# Mutating a minibinder against a PH domain-containing protein

The target is a PH domain-containing protein from Lactobacillales.

Target sequence: MAKLHCISCDTIITFSMTRYTLKDRKKLCKTCANSLNVTAFSATKMTSDDVISALNNNTSIQKAKIIKQQLADAGVSDTFGTKKEISMLPDILHDDEIIKYATSGFLNAKTILILITDQRLLFLDSGMIYGTNTTEIPLDKINSVSYSKGLLLSTLVVYNGATAIKIDNIANDSIEKLTSEIKKSYSKYENQNAPLHNNNLISPADELKKFKELLDAGVISEKEFDSKKKELLKL

Starting binder: MSKKKKKENKRKIKFLKVAIALELAKVIKEKRAEARAEIREVRREGKGDVKKEVKRIRKRLKFHIKALRRIARREFYSLVAKILS

This is the structural model for those sequences.
């Protein structure tokens, strides 16, 4: 006689074990029934397809938990104003896609979630009513990245061939980790084009003026100012 | 530490406080302008539950401003620590 199996977990159902019989006569063990909130009565009205659908809904919840853990493990702390975009990640990310870092920024006068994975760089902007605008750059299309720290907030520039994307308003304590993870991810692709000069995309004069005022007030040292000047002018 | 050095540090910290406050105010002003533009667009389109979307935009703005103030405070104390070392 063939052994009985739970349609959900494939556990062999022995003679003494509690089981629920579905509408299609398949068996569901008590443990799986409890996990799915299925009673003995409701099981008689369900098919195996209904059980599989309920399991897939739990799988979506499990994927969201994994993503939350990945964000925590990456040390992600500043995703202000992008909680809706984070909630959409289970639907946007591939099943095998691993988050390396995330933060918030400002692109085209809008607040966005910036996400670097092991597959791509994503910019997410939830639509006002129903949609999400997703812009992605595959890692093999990234030529280079650069950043500039302001007094409170930083600017990231991503070069994609002859095109540059400028993201403002990234927290100063997030920009170094973000840039490092992007560089680490795309450096695995040896077919990168030469970087474009980015002097025209960043206005370093305004930022140098602010740092010069700090130097003149004695808030920062001449060494600190010279280091920032070199960074902003690429000397 | 001499009295002259303490007085100099006090001036530096006061200047830093003003500089950070001005930059924070500038960024908050920009975020408020962004939120107003989003609200105008949501009302112009009139799709879905406009009242709910306006409330969501305002709540997002509130959390943005809280985060910006937290960031500014962290940066201020980091730079103060450098002044006092």
């Amino acid at each position: 006689m063939a052994k009985l199996h739970c349609i959900s977990c494939d556990t062999i159902i022995t003679f003494s074990m509690t089981r629920y019989t579905l509408k299609d006569r398949k068996k569901l063990c008590k443990t799986c029934a409890n996990s799915l909130n299925v009673t003995a009565f409701s099981a008689t009205k369900m098919t195996s397809d209904d059980v599989i659908s309920a399991l897939n809904n739990n799988t979506s919840i499990q994927k969201a938990k994994i993503i939350k853990q990945q964000l925590a493990d990456a040390g992600v702390s500043d995703t202000f104003g992008t909680k809706k975009e984070i909630s959409m990640l289970p639907d946007i990310l591939h099943d095998d896609e691993i988050i390396k870092y995330a933060t918030s920024g400002f692109l085209n006068a809008k607040t966005i979630l910036i996400l670097i994975t092991d597959q791509r760089l994503l910019f997410l902007d939830s639509g006002m009513i129903y949609g999400t605008n997703t812009t992605e750059i595959p890692l093999d299309k990234i030529n280079s990245v650069s950043y500039s720290k302001g007094l409170l907030l930083s600017t990231l520039v991503v070069y994609n061939g002859a095109t540059a994307i400028k993201i403002d308003n990234i927290a100063n304590d997030s920009i170094e980790k973000l840039t490092s993870e992007i560089k680490k991810s795309y450096s695995k692709y040896e077919n990168q084009n030469a970087p474009l000069h980015n002097n025209n995309l960043i206005s370093p004069a305004d930022e140098l003026k602010k740092f010069k005022e700090l130097l003149d007030a004695g808030v920062i040292s001449e060494k600190e100012f010279d280091s920032k000047k070199k960074e902003l002018l690429k000397l | 530490m001499s009295k002259k050095k303490k007085k100099e540090n006090k001036r530096k910290i006061k200047f830093l406080k003003v500089a950070i406050a001005l930059e924070l105010a500038k960024v908050i002003k920009e975020k408020r302008a962004e939120a107003r533009a989003e609200i105008r667009e949501v009302r112009r389109e009139g799709k879905g539950d406009v009242k709910k979307e306006v409330k969501r935009i305002r709540k997002r703005l509130k959390f943005h401003i809280k985060a910006l103030r937290r960031i500014a405070r962290r940066e201020f104390y980091s730079l103060v620590a450098k002044i006092l070392s």

Every structure and binding outcome described here comes from computational prediction, not from experiment.

## L16Y + E23S + L68R

In the starting binder, Leu16 rests on target Val219 and Leu68 on Leu153, while Glu23 lies against target Leu151 and Leu152 and forms a salt bridge with Lys210. With these mutations, predicted binding suffers badly. No reliable pose emerges. Losing the salt bridge or pushing arginine against a leucine could each be costly, but the effects cannot be separated.

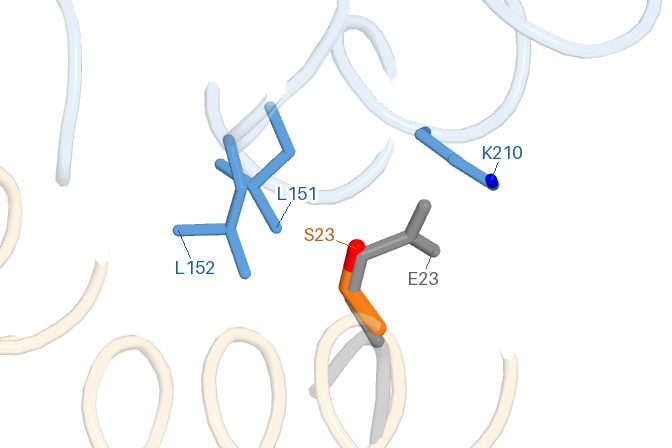
E23S, overlaid on the earlier pose near Leu151, Leu152 and Lys210, with the old side chain gray, the new one orange and target residues blue. Throughout, dashed lines are the polar contacts of just the one model drawn; the text goes by what most predictions agree on, which may be fewer bonds.

## A67F

The binder's Ala67 sits against target Phe80. Taken on its own, A67F appears binding-neutral in the prediction. The pose shifts and the new ring settles on target Ser104 and Phe106, apparently trading one contact for another. The starting design remains the incumbent.

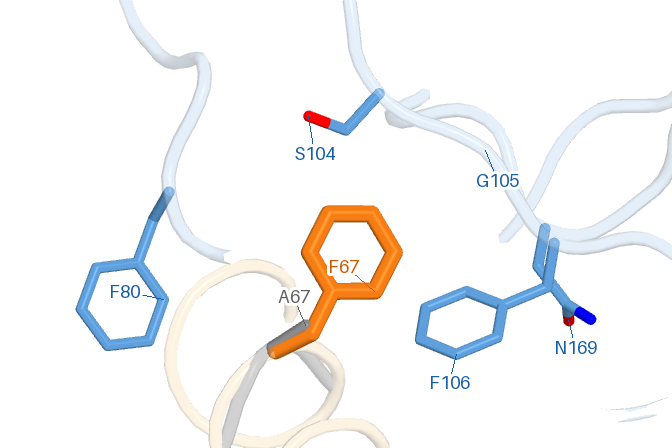
A67F, with the old binder overlaid on the new pose, near target Phe80, Ser104 and Phe106.

## F15Y + E75V

Binder Phe15 lies across target Glu213, Leu214 and Ala217, and binder Glu75 touches Leu152. In predicted binding, the pair is neither a gain nor a loss, and is not kept. Both replacements retain the old partners, suggesting that neither the added hydroxyl nor the lost charge matters much.

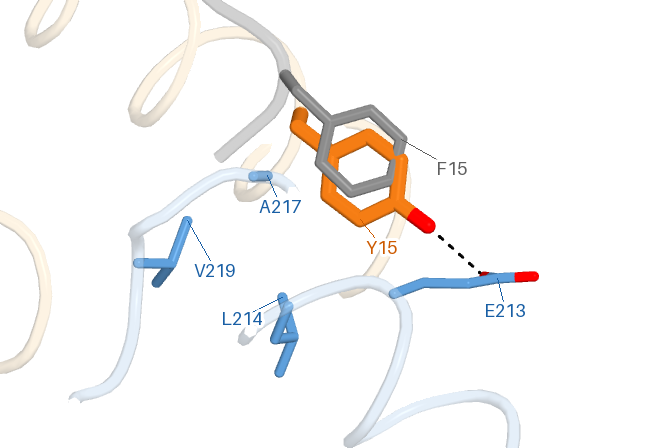
F15Y beside target Glu213, Leu214 and Ala217.

## E23D + H64M + E75R

Binder Glu23 pairs with target Lys210, His64 leans on target Phe80, and Glu75 on target Leu152. The combination weakens predicted binding and leaves no trustworthy pose. Both mutants that replace Glu23 have lost ground, hinting that its reach and charge matter, though each carries other mutations.

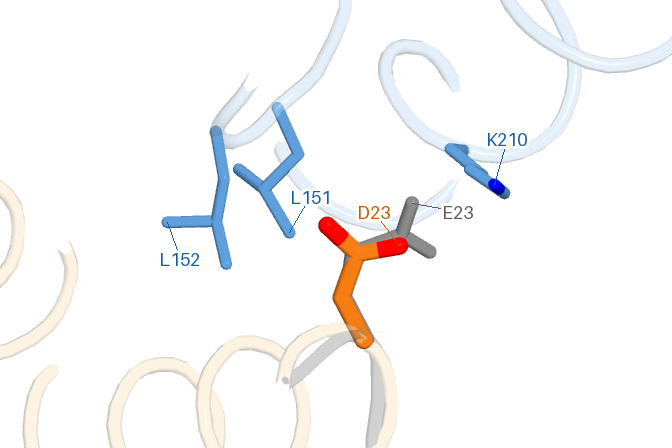
E23D, overlaid on the earlier pose near target Leu151, Leu152 and Lys210.

## A67G + L68F

These neighbors on the binder's second helix contact target Phe80 and Leu153, respectively. With both mutations in place, the binder is predicted to outbind the incumbent, and replaces it. Phe68 spans Phe80 and Leu153, while Gly67 only grazes Phe80. An aromatic ring plausibly fills this hydrophobic patch better, perhaps with glycine making room. Binder Glu30 also gains a hydrogen bond to target Asn169, and Glu34 reaches target Thr111.

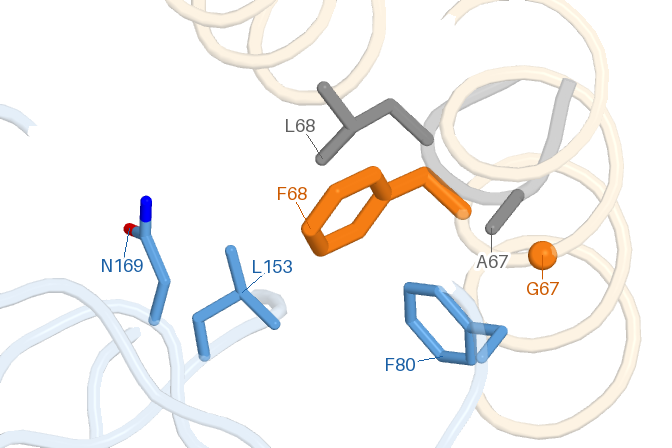
A67G + L68F near target Phe80, Leu153 and Asn169.

## E34M

Glu34, on the binder's first helix, lies against target Lys110 and hydrogen-bonds to both the backbone and side chain of Thr111. The mutant's computed affinity is lower than the incumbent's. Met34 moves to target Phe106, and binder Glu30 and Lys31 lose their hydrogen bonds too. Methionine probably cannot replace the carboxylate that organizes this polar cluster.

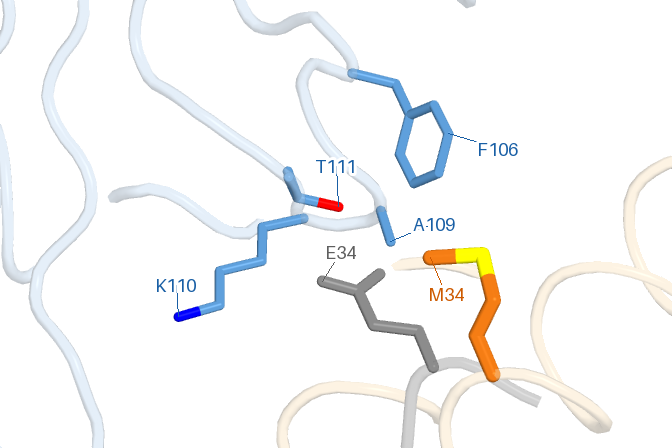
E34M among target Phe106, Lys110 and Thr111.

## F63D + S78T

Binder Phe63 only brushes target Phe80, and Ser78 has no consistent partner. Here predicted binding improves, and both mutations carry forward. Asp63 sits against Phe80, hydrogen-bonds to the backbone of target Gly81 and forms a salt bridge with Lys83, while binder His64 gains a hydrogen bond to target Thr111. Thr78 still engages nothing steadily, so the aspartate is the likelier contributor, although it is not tested alone.

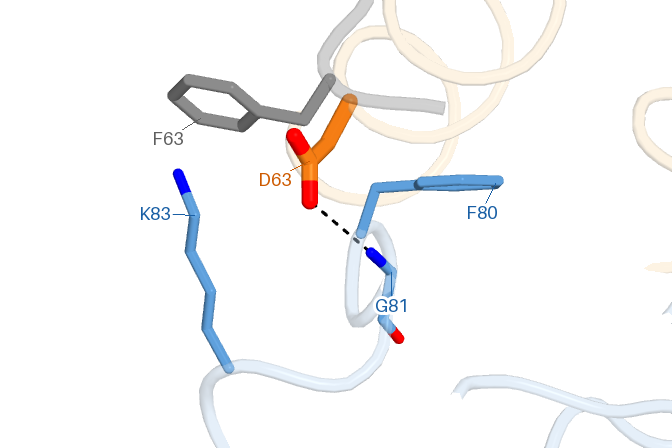
F63D beside target Phe80, Gly81 and Lys83.

## K12R

The binder's Lys12 hydrogen-bonds to the backbone of target Gly218. By itself, K12R looks neutral for modelled binding and is set aside. Arginine rests on target Val219 instead, so that hydrogen bond seems replaceable.

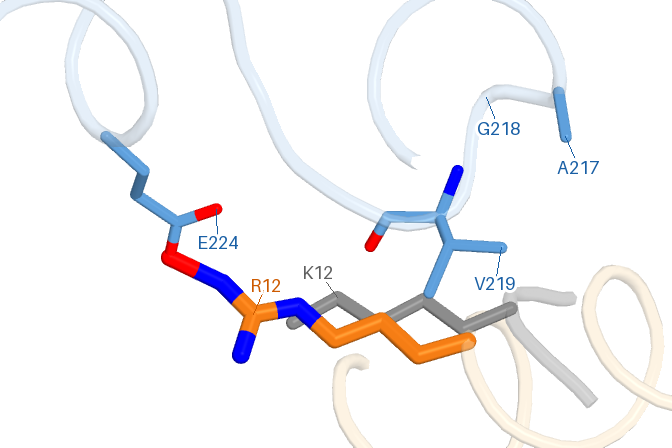
K12R near target Gly218 and Val219.

## A19M + E45L + E53S

Binder Ala19 skims target Leu151 and Leu214, Glu45 has no regular contact, and Glu53 touches target Met128. In predicted binding, this mutant is level with the incumbent, which stays. Met19 reaches target Lys210, Glu213 and Leu214, Leu45 finds Tyr130, and Ser53 lets go of Met128. The added packing brings no net benefit, and the contacts do not show why.

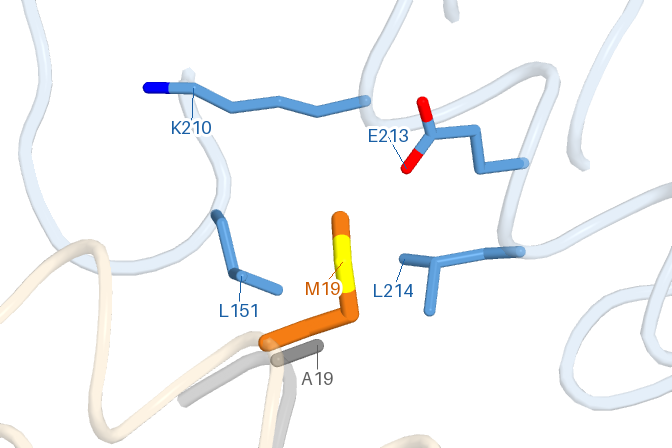
A19M among target Leu151, Lys210, Glu213 and Leu214.

## E30K + E41D

Binder Glu30 lies on target Phe106 and hydrogen-bonds to Asn169, while binder Glu41 touches Met128. These mutations sharply weaken predicted binding. Neither new side chain holds a partner, the pose shifts, and binder Glu34 loses its grip on target Lys110 and the Thr111 backbone. Reversing the charge at position 30 may unsettle the whole polar cluster, though E41D could contribute.

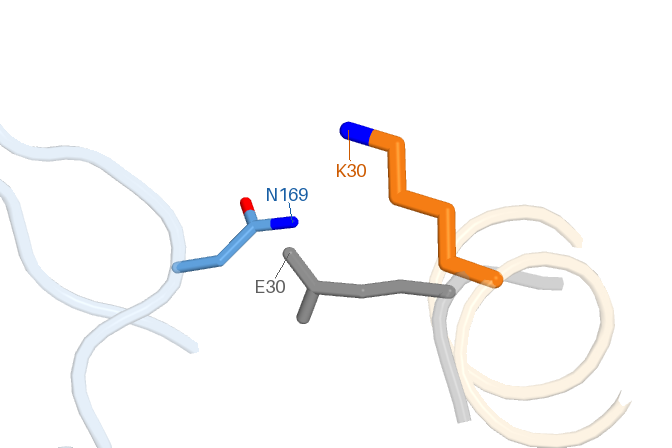
E30K, with the old binder overlaid on the new pose, near target Asn169.

## K12W + I20M

Binder Lys12 meets target Gly218, and Ile20 covers target Leu151 and Leu152. So mutated, the binder is expected to match the incumbent, and neither mutation is adopted. Trp12 lies on target Glu224, Phe225 and Lys228, while Met20 keeps only Leu151. Gains and losses may simply cancel.

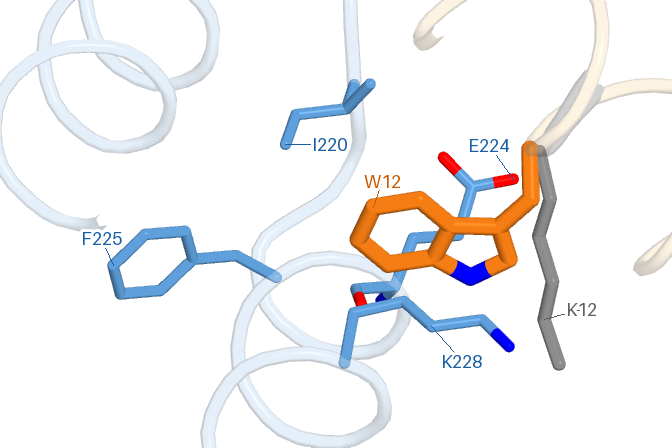
K12W, with the old binder overlaid on the new pose, near target Glu224, Phe225 and Lys228.

## E30D + R74T

Binder Glu30 contacts target Phe106 and Asn169, and Arg74 forms salt bridges with target Asp78 and Asp173. The mutant's predicted affinity falls below the incumbent's. Neither replacement keeps a stable contact. Aspartate is presumably too short to reach Asn169, and threonine lacks the length and charge for the acidic pair; either loss could account for the drop.

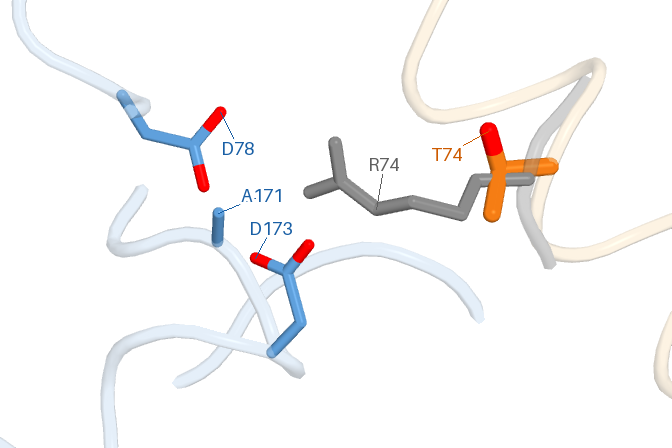
R74T near target Asp78 and Asp173.

## F15L + V42F

Binder Phe15 covers target Glu213, Leu214 and Ala217, and Val42 touches target Met128. Predicted binding is unaffected, so the incumbent stands. Leu15 makes only glancing contact with target Gly218 and Val219, while Phe42 spreads over Met128 and Ile129. One mutation might be offsetting the other, or both may matter little.

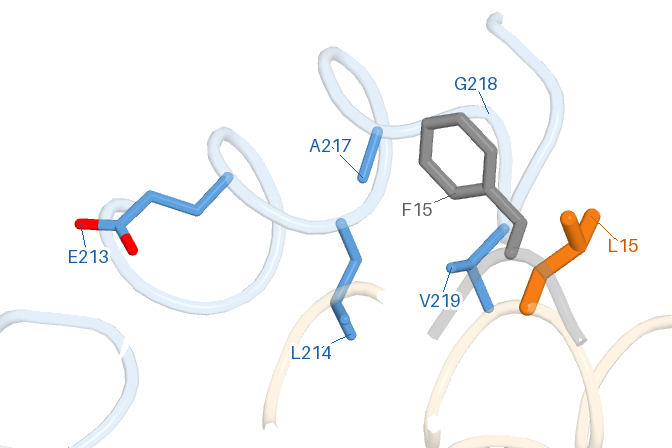
F15L near target Leu214, Ala217, Gly218 and Val219.

## F15L

Binder Phe15 again gives up its place on target Glu213, Leu214 and Ala217, this time with Val42 intact. Taken alone, F15L appears neutral in the prediction and is not retained. Leu15 settles on target Val219, and binder Lys12 picks up a salt bridge to Glu224. Evidently the ring is dispensable even without Phe42.

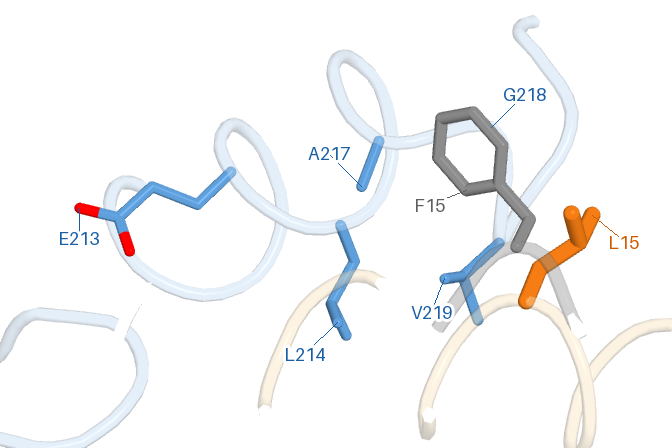
F15L on its own, near target Leu214, Ala217 and Val219.

## E34H + D63N

Binder Glu34 hydrogen-bonds to target Thr111, and Asp63 engages target Gly81 and Lys83. For predicted binding, the pair is a step backward. His34 moves to target Phe106, as methionine did, and binder Glu30 and Lys31 again lose their hydrogen bonds. Asn63 gives up the salt bridge and backbone bond. Both carboxylates probably matter, though only position 34 has been tested singly.

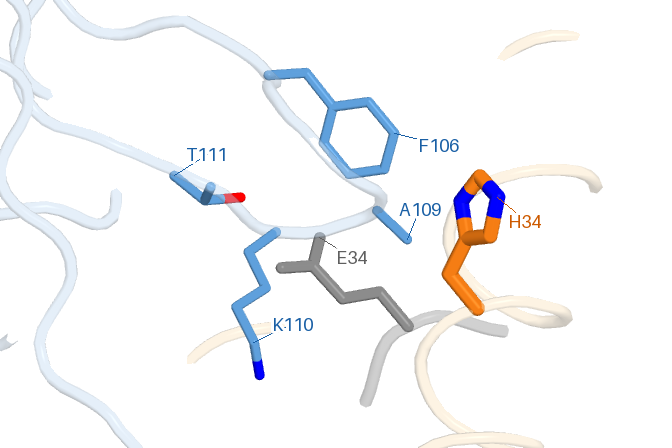
E34H among target Phe106, Lys110 and Thr111.

## K31A + E75T + L79F

Binder Lys31 hydrogen-bonds to target Thr111, Glu75 touches target Leu152 close to the like-charged Asp173, and Leu79 hardly reaches target Leu151. Together the mutations strengthen predicted binding, and this mutant becomes the incumbent. Phe79 bridges target Leu151, Val219 and Ile220, while Thr75 contacts Leu151 and Leu152 without the nearby charge clash. Ala31 has no lasting partner, so the lysine's bond seems expendable. Fuller hydrophobic packing is a plausible explanation, but no single mutation can be credited.

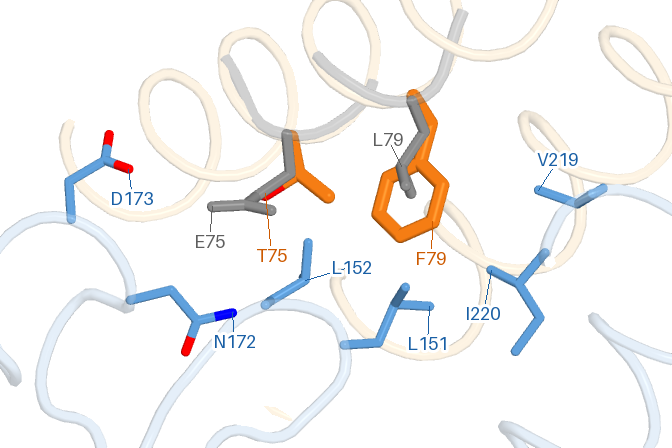
E75T + L79F near target Leu151, Leu152, Asp173, Val219 and Ile220.

## H64Q

Binder His64 lies against target Phe80 and Thr111 and hydrogen-bonds to the latter. With H64Q in place, the binder is computed to outbind the incumbent, and the mutation is kept. Gln64 preserves the hydrogen bond and rests on target Gly81, while binder Val27 gains contact with Asn169. A flexible amide may fit here more comfortably than a ring, though the contacts explain the gain only partly.

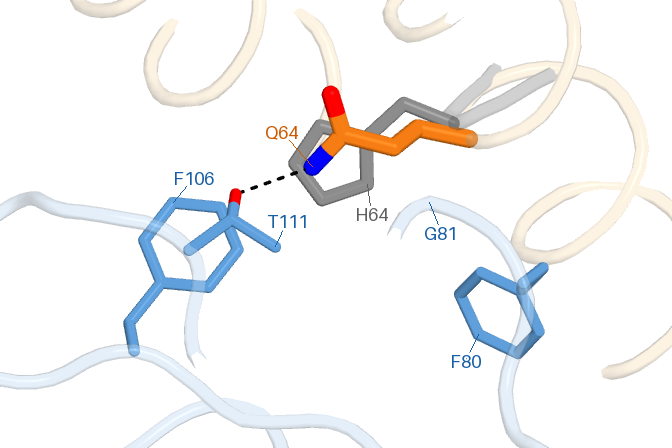
H64Q among target Phe80, Gly81 and Thr111.

## What this target wants from a binder

The best design carries K31A + F63D + H64Q + A67G + L68F + E75T + S78T + L79F. It is predicted to bind far better than the starting design, with a confidently modelled interface.

Final binder: MSKKKKKENKRKIKFLKVAIALELAKVIKEARAEARAEIREVRREGKGDVKKEVKRIRKRLKDQIKGFRRIARRTFYTFVAKILS

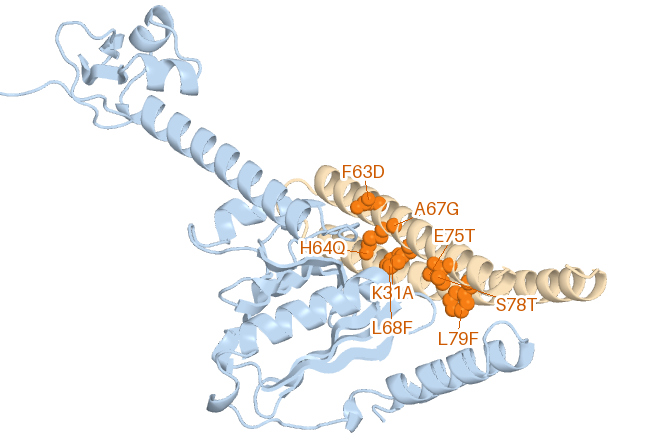
The final complex, with the target pale blue, the binder pale orange and mutated side chains as orange spheres.

The predictions favor a hydrophobic center with aromatic rings at binder positions 68 and 79. Phe68 covers target Phe80, Phe106 and Leu153, and Phe79 connects target Leu151 with Val219 and Ile220. Binder Ile20, Ile71, Ala72 and Thr75 fill in around target Leu152.

Around that center, they favor polar side chains of the right length and charge. The firmest evidence, from single mutations, supports binder Glu34 and Gln64, both hydrogen-bonded to target Thr111. Combined mutations also point to Asp63 for target Gly81 and Lys83, Glu30 for target Asn169, Glu23 for target Lys210, and Arg74 for target Asp78 and Asp173.

The predictions argue against shortening, neutralizing or reversing those charged side chains and, less certainly, against putting a charge at binder position 68. Binder positions 12 and 15 tolerate several side chains, and extra packing near target Met128 to Tyr130 brings no evident gain.